# A nanobody against the UPF0235 protein ThorAB25_04680

A methionine in a loop near the target's N terminus stood out at this site, where the starting nanobody approached it from CDR1, CDR3 and the framework. The target was the UPF0235 protein ThorAB25_04680 from Candidatus Thorarchaeota, possibly a single domain of it. All structures and changes in binding described here were predicted computationally, and none was measured in an experiment.

Target sequence: MDTYNLEPMVNAIWETARGTLLRIIVRPNSKEKNFLAHITPEAILVNLRGPAREGKANSELLKKLSKLLNISTSEISLVAGHKSREKTMLIVGMSAEELTNKLMNVT

Starting nanobody: EVQLVESGGGLVQPGRSLTLSCAASGSISSEYPMGWYRQAPGKQRELVAAIIVDLASYADSVKGRFTISRDNAKNSIYLQMNSLRPEDTALYYCARTEPLSPTLLYWGQGTQVTVSS

The predicted pose of the binder on its target:
């Protein structure tokens, strides 16, 4: 099976009727100062200081995303990946274009 | 470990409808993207539809005719194919992303759809 030529199943940023989905891969226990490490077509990589324990990483992620996007935490939901380093967030009230612009402006 | 089994393919006349099913042996969490690819003779495998949580995307060639859906209680996703055309003839594969490696996919064995008069 040759995956090199396949269209990716999903993008890092998906606009939907409920808001914009953002796919994230977490690097826990990071000494890196930058929150946003890399943007790839399928996901963004983020650095979190906290351990891989699900509650602490999820809380840190939510707070840092809220600060990065300058929106309330009430507009951000973790909709998948509660126990995984691969997470999906729902951002309410922001288009995929707006989210892309904010992420590109900080990298 | 996840195993994916497609069913529901067959021979149908143009303009008719068909529903494909994909059952998983492990948990199909709404956390992981799932979708349908297809491969016609002599062509590369192409993405047809994808779903994450309850949100879907489609290839331009099937928009308005095909609908992907997910039933977490049955560990299944579906592809409703309406207004079928001869060019929809292909082997249809269910797929799911590998955790932490989203360019890698778990595949089913495929189910054949043939649209012919």
């Amino acid at each position: 099976m040759d995956t090199y030529n396949l269209e990716p199943m999903v993008n890092a940023i998906w606009e939907t009727a409920r808001g914009t989905l953002l796919r994230i891969i977490v690097r826990p226990n990071s000494k890196e100062k930058n929150f946003l490490a890399h943007i790839t077509p399928e996901a963004i990589l983020v650095n979190l200081r906290g351990p891989a324990r699900e509650g602490k990483a999820n809380s840190e992620l939510l707070k840092k995303l809220s600060k990065l996007l300058n929106i309330s935490t009430s507009e951000i939901s973790l909709v998948a990946g509660h126990k995984s380093r691969e997470k999906t967030m729902l951002i309410v009230g922001m288009s995929a274009e707006e989210l892309t612009n904010k992420l590109m402006n900080v990298t | 470990e996840v195993q994916l089994v497609e069913s529901g393919g067959g021979l149908v006349q143009p303009g008719r409808s068909l529903t494909l099913s994909c059952a998983a042996s492990g948990s199909i969490s709404s956390e992981y993207p799932m979708g349908w690819y297809r491969q016609a003779p002599g062509k590369q495998r192409e993405l047809v539809a994808a779903i994450i949580v309850d949100l879907a995307s489609y290839a331009d060639s099937v928009k308005g005719r095909f609908t992907i859906s997910r039933d977490n209680a049955k560990n299944s996703i579906y592809l409703q194919m309406n207004s079928l055309r001869p060019e929809d003839t292909a082997l249809y594969y269910c797929a799911r992303t590998e955790p932490l490696s989203p360019t890698l996919l778990y595949w089913g064995q495929g189910t054949q759809v043939t649209v012919s008069s």

Residues are numbered sequentially along each chain, without an antibody numbering scheme. In the starting model, binder Pro33, Leu47 and Thr97 surrounded that methionine, Met9. Framework residues Tyr37, Arg45 and Trp107 lay against target Leu6. In CDR2, Ile52 met target Trp14 and Asp54 formed a salt bridge with target Arg18, while Leu100 in CDR3 made a backbone hydrogen bond to target Glu86. Each variant was built on and compared with the working design, meaning the best-ranked sequence up to that point.

## CDR1 and CDR3 around target Met9

The T97D/L104T variant ranked worse than the starting design. Binder Thr97 had rested against target Met9, whereas Leu104 had no consistent partner. The variant could not be placed on the target with confidence, so its new contacts were unknown. A carboxylate beside a methionine would plausibly be costly to desolvate, but the two substitutions were not separated, and neither was kept.

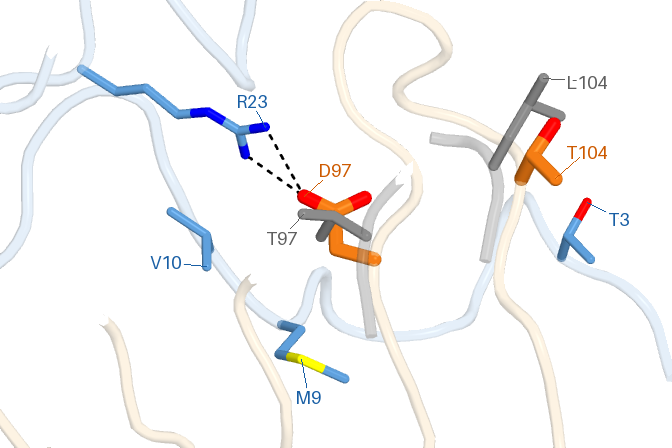
The T97D/L104T substitutions near target Thr3, Met9, Val10 and Arg23, with old side chains in gray, new ones in orange and target residues in blue. In every panel, a dashed line is a polar contact in that particular model; some don't hold up in repeat predictions, and the text doesn't count them.

E31D/P33E, in CDR1, also ranked worse than the start. Binder Glu31 had lain along target Ala80 and Gly81, and Pro33 against target Met9, Val10 and Arg23. No reliable pose emerged afterwards. Although a glutamate at 33 might in principle pair with the arginine, it would also bring charge to two nonpolar side chains. That mismatch or the shorter reach of Asp31 could have been responsible.

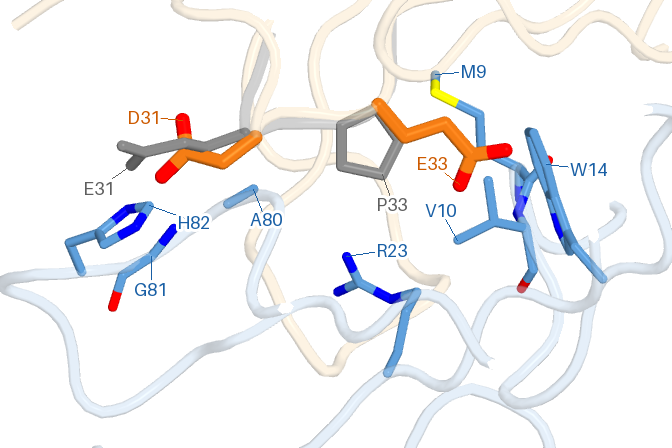
E31D/P33E laid onto the earlier design's pose, with target Met9, Val10, Arg23, Ala80 and Gly81 among the residues drawn.

P33L on its own ranked far better and became the working design. Where the proline had touched target Met9, Val10 and Arg23, the leucine concentrated on Met9, and the nanobody shifted its position. Binder Glu31 gained a hydrogen bond to the backbone of target Gly81, Ile52 reached target Ala80, and Leu55 reached target Val79. In exchange, binder Tyr37 gave up target Leu6 and its hydrogen bond to the Glu7 backbone, and binder Leu47 also left Glu7.

Leucine offers a flexible nonpolar surface that suits methionine, and replacing proline frees the backbone. Either effect may have let CDR1 and CDR2 settle against the target's Val79 to Gly81 stretch.

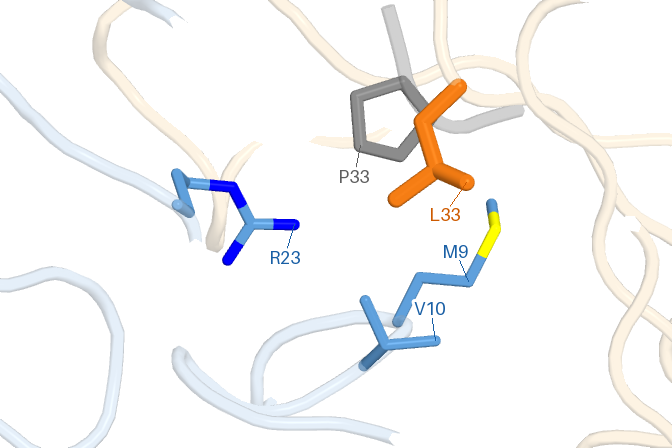
P33L beside target Met9, Val10 and Arg23.

With L33Y/S57Y, the nanobody ranked far worse than the new working design. Binder Tyr33 kept target Met9, added Val10 and hydrogen-bonded to Thr88. Binder Tyr57 lay against target Trp14, which the serine had only grazed, and Tyr37 gained a hydrogen bond to the Met9 backbone. However, binder Thr103 lost target Glu7 and binder Tyr106 lost target Thr3. The added rings may have been accommodated at the expense of CDR3, though neither could be blamed alone. Leu33 and Ser57 stayed.

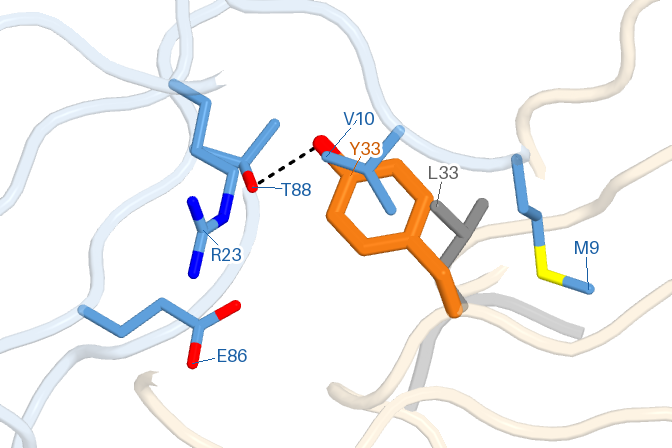
L33Y with target Met9, Val10, Arg23, Glu86 and Thr88.

The single substitution T97W ranked far worse. The binder's threonine had contacted target Met9, but the tryptophan lay on Val10 and the pose moved. Binder Leu33 and Ala50 left Met9 for target Trp14, joined there by Ser57, and binder Thr103 lost target Glu7. The indole was probably too large for the space beside the methionine and displaced the surface that had enclosed it.

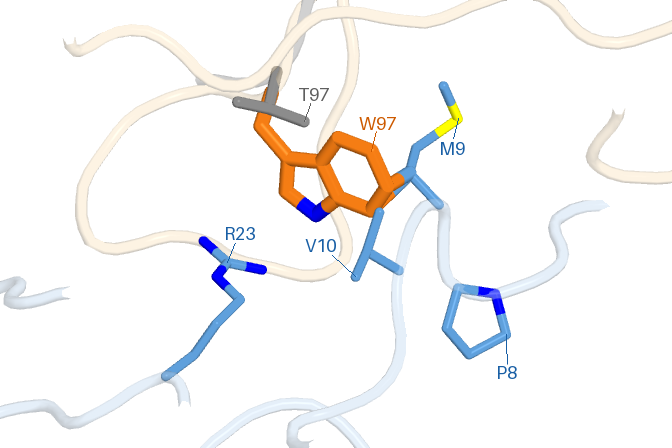
T97W among target Pro8, Met9, Val10 and Arg23.

## CDR2 and the rim of the methionine site

A50I/L104Y ranked far worse than the working design. Binder position 50 moved from target Met9 to Trp14, and position 104 from target Thr3 to Leu6. In the altered pose, binder Leu33, Leu47 and Thr97 all lost Met9, with Leu33 turning to Trp14. The resemblance to T97W suggested crowding near the methionine again, although the tyrosine could also have driven the shift.

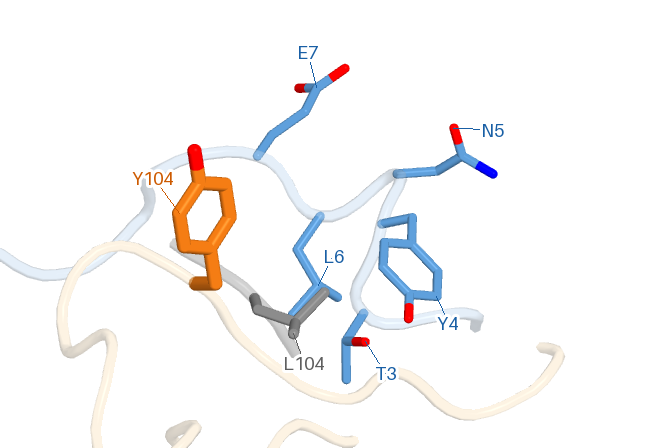
L104Y alongside the target segment from Thr3 to Glu7.

Introducing S57R alone gave a variant that ranked far worse. Binder Ser57 had sat at the fringe of target Trp14 and Glu15. Arginine can stack on an indole or pair with a carboxylate, yet the prediction yielded no dependable complex. The contacts did not explain this, though a long side chain may simply have fitted poorly there.

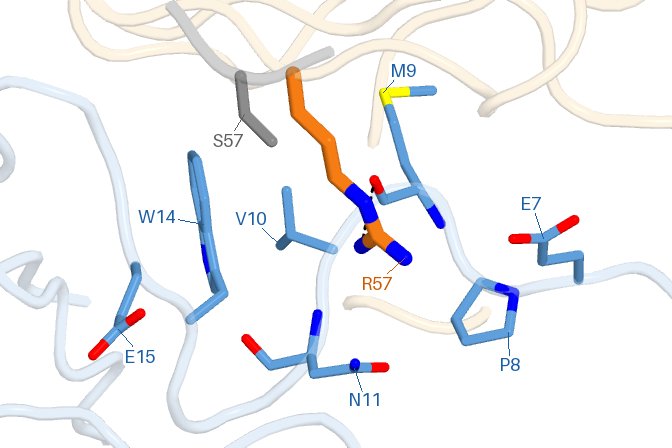
S57R with the target's Glu7 to Asn11 loop segment, Trp14 and Glu15.

The L55V/L104T pair ranked far worse as well. Binder Leu55 had nestled among target Arg18, Leu21 and Val79, and Leu104 had touched target Thr3. The variant's placement was uncertain. Both replacements are shorter and branch at the beta carbon, so lost nonpolar reach was a reasonable explanation, with the share of each unknown.

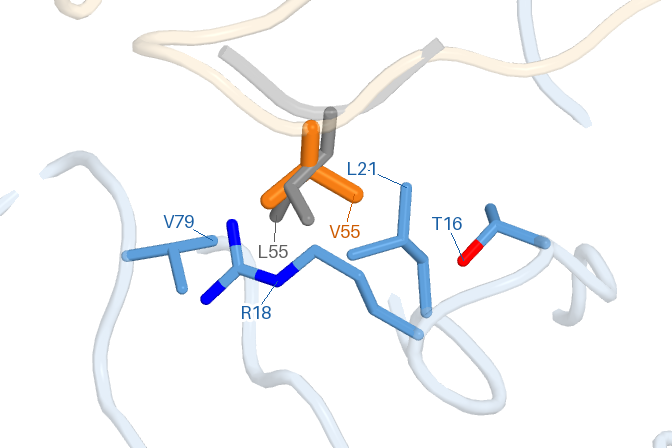
L55V near target Thr16, Arg18, Leu21 and Val79.

A56S/A95Y, which changed both CDR2 and the base of CDR3, ranked far worse. The binder's alanines had made only glancing contact, Ala56 with target Thr16 and Ala17, and Ala95 with target Met9. No trustworthy pose showed where their replacements went. The tyrosine was much the larger change in volume, but this variant alone could not assign the loss.

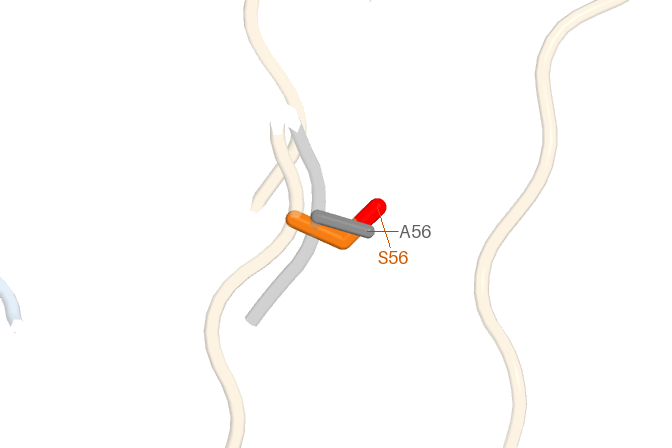
A56S on the binder, with no target residue close enough to be drawn.

A95Y by itself likewise ranked far worse, and it too left the complex unresolved. The tyrosine was therefore sufficient for a large loss, leaving the effect of A56S open. Binder Ala95 had scarcely reached target Met9, so its value probably lay in its small size, which left room for the methionine or for neighbouring binder side chains. The working design still carried only P33L.

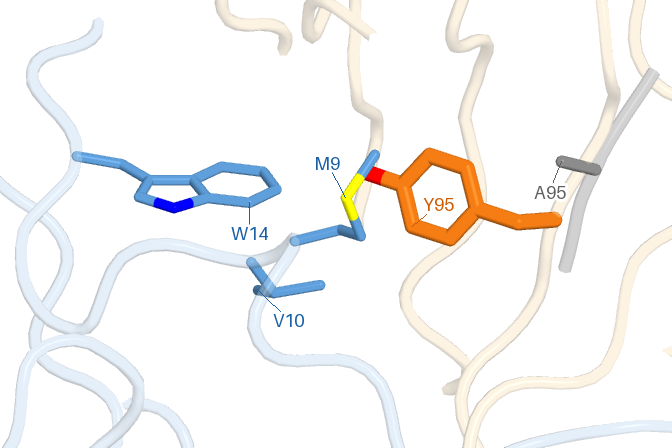
A95Y with target Met9, Val10 and Trp14.

## The CDR3 loop and its CDR1 neighbour

The L100G/L105G variant ranked worse. Binder Leu100 had lain against target Ile25, Arg85 and Glu86, with a backbone hydrogen bond to Glu86, whereas Gly100 merely brushed Ile25, Ser84 and Glu86. Binder Leu105 had covered target Met9, and Gly105 had no lasting contact. As the pose changed, binder Thr97 lost Met9 and Thr103 lost target Glu7 and Pro8. Binder Leu33 and Ser57 picked up target Trp14, and Pro102 picked up target Ile25. The glycines probably both removed nonpolar surface and loosened the loop.

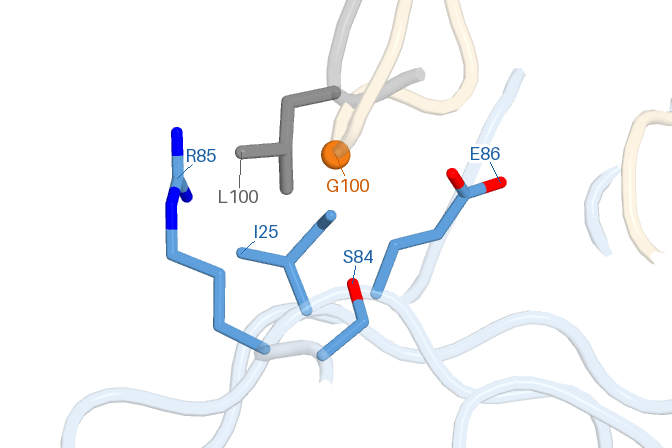
L100G beside target Ile25, Ser84, Arg85 and Glu86.

M34D/S101H ranked better, and both substitutions joined P33L in the working design. Binder Asp34 only skimmed target Met9, as the methionine it replaced had done. Binder His101 came lightly against target Glu86, where the serine had had no stable partner. Elsewhere, binder Thr103 gained target Glu42 and Thr97 lost Met9.

These small changes did not clearly account for the gain, and neither substitution was tested alone. An indirect effect on loop shape was possible. Position 34 usually points into a nanobody's core, so an aspartate there would merit a check of folding.

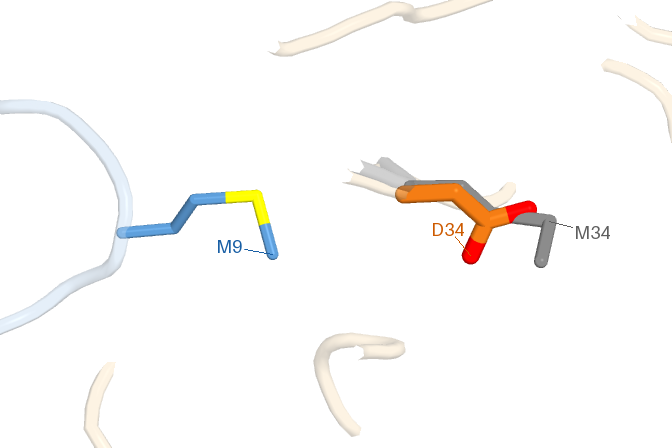
The binder's M34D substitution next to target Met9.

Against this working design, L105Q ranked far worse. The binder's glutamine kept the leucine's contact with target Met9, added target Asn5 and formed a hydrogen bond to the backbone of target Glu7. The extra contacts evidently did not compensate for the change in chemistry. A polar amide is likely a poorer cover for methionine than leucine, a reading consistent with the earlier variant containing Gly105.

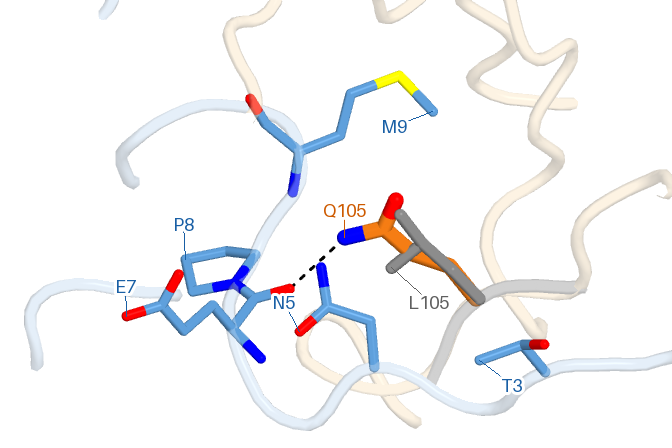
L105Q with target Thr3, Asn5, Glu7, Pro8 and Met9.

Combining two substitutions as D34L/P102D produced a far worse ranking. Binder Asp34 had been marginal to target Met9, while Pro102 had fitted against target Arg23, Ile25 and Glu42. The variant had no well-defined binding mode. Asp102 could have paired with the arginine, but it would also have brought charge near the isoleucine and glutamate and removed the proline's restraint on the loop. Losing Asp34 may have contributed too.

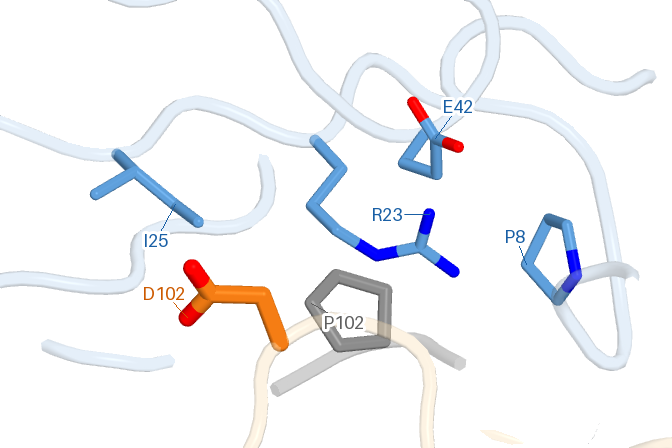
P102D laid onto the earlier design's pose, with target Pro8, Arg23, Ile25 and Glu42.

## CDR2 and CDR3 across the central face

A50G/S57D ranked far worse than the working design. Binder Ala50 had touched target Met9, and Ser57 had lain just within reach of target Trp14 and Glu15. The new pose was too uncertain to interpret. Glycine would have removed the methyl group facing the methionine, and aspartate would have put a negative charge near Glu15, so either could have been costly.

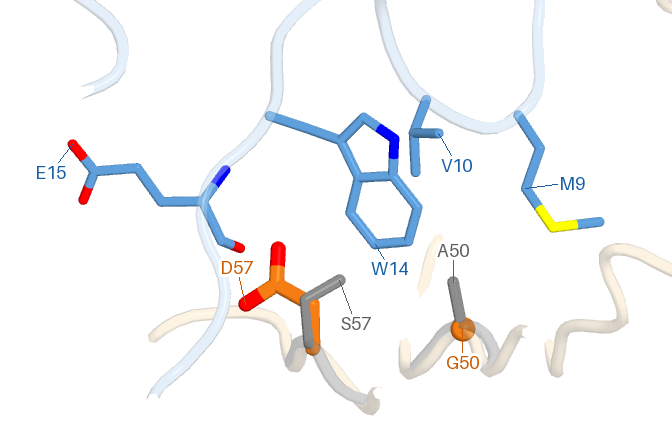
A50G/S57D superimposed on the earlier design's pose, with target Met9, Val10, Trp14 and Glu15.

The R96S variant ranked far worse. Binder Arg96 had made only slight contact with target Met9, yet with serine there the nanobody found no convincing placement. Direct contacts offered little explanation. The arginine may have supported the conformation of CDR3 from its base.

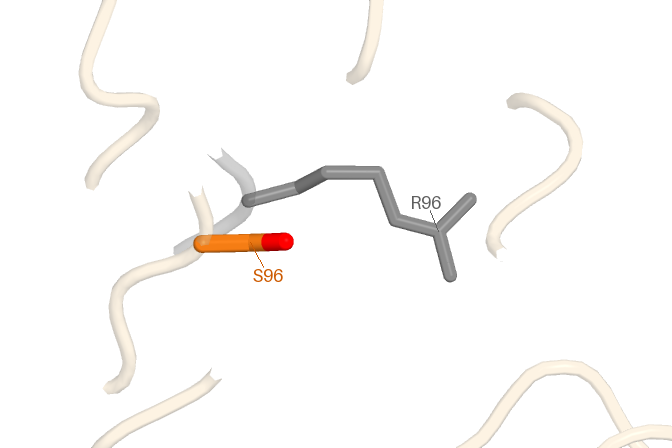
R96S on the binder, with no target residue near enough to be shown.

With P102W, the ranking was far worse. The binder's tryptophan kept target Arg23 and reached Val10, but lacked the proline's contacts with target Ile25 and Glu42. Binder Leu100 also stopped packing against target Arg85 and Glu86, and Ile52 lost target Thr88. Together with the Asp102 variant, this suggested that a compact, rigid proline both fitted the site and held the neighbouring loop in place.

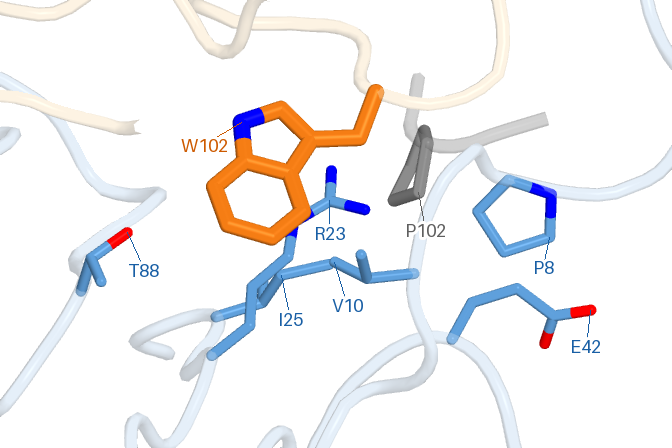
P102W among target Pro8, Val10, Arg23, Ile25, Glu42 and Thr88.

A50W ranked far worse. The binder's alanine had sat directly against target Met9, and the tryptophan variant gave no credible pose, most likely for lack of room. Variants with glycine, isoleucine and tryptophan at this position had all ranked far worse, consistent with a space sized for a methyl group, although only tryptophan was tested alone.

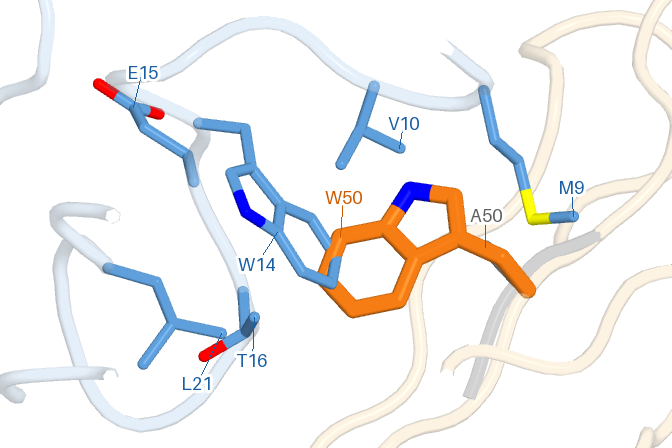
A50W laid onto the earlier design's pose, with target Met9, Val10, Trp14, Glu15, Thr16 and Leu21.

## The interface as a whole

The best design overall was P33L/M34D/S101H. It ranked far better than the starting nanobody, and its interface was predicted with confidence.

Final nanobody: EVQLVESGGGLVQPGRSLTLSCAASGSISSEYLDGWYRQAPGKQRELVAAIIVDLASYADSVKGRFTISRDNAKNSIYLQMNSLRPEDTALYYCARTEPLHPTLLYWGQGTQVTVSS

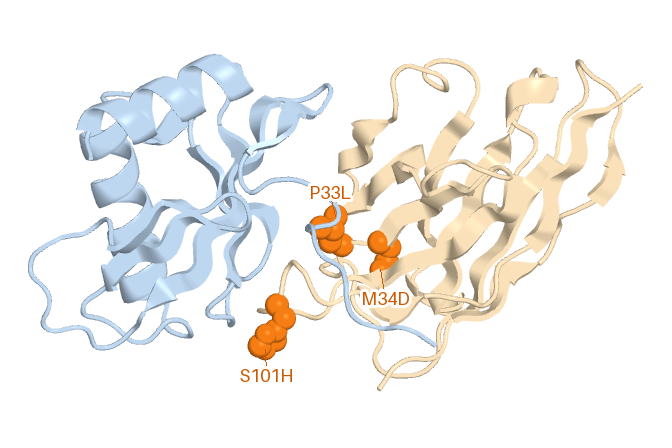
The whole final complex, with the target in pale blue, the binder in pale orange and the side chains that differ from the start as orange spheres.

The predictions favored a close-fitting, largely nonpolar enclosure for target Met9, formed by binder Leu33, Tyr37, Leu47, Ala50 and Leu105. Leucine at 33 and 105 had the clearest support from single substitutions, along with small residues at 50, 95 and 97. Asp34 and His101 were favored as a pair, for reasons that remained unclear.

Around that centre, the preferred model kept binder Glu31 hydrogen-bonded to the target Gly81 backbone and Asp54 paired with target Arg18. It placed aliphatic side chains at 52, against target Ala80 and Thr88, and at 55, against target Arg18, Leu21 and Val79. In CDR3, Leu100 lay on target Arg85 and Glu86, Pro102 on target Arg23, Ile25 and Glu42, and Thr103 on target Glu7, Pro8 and Glu42.

The predictions disfavored large aromatic residues at binder positions 50, 95, 97 and 102, glutamine at 105, and the tested replacements of Ser57 and Arg96, despite the light contacts those two made. Every variant that gained packing against target Trp14 ranked worse, and added hydrogen bonds did not reliably help. For predicted binding, keeping Met9 enclosed and CDR3 seated mattered more than making new contacts.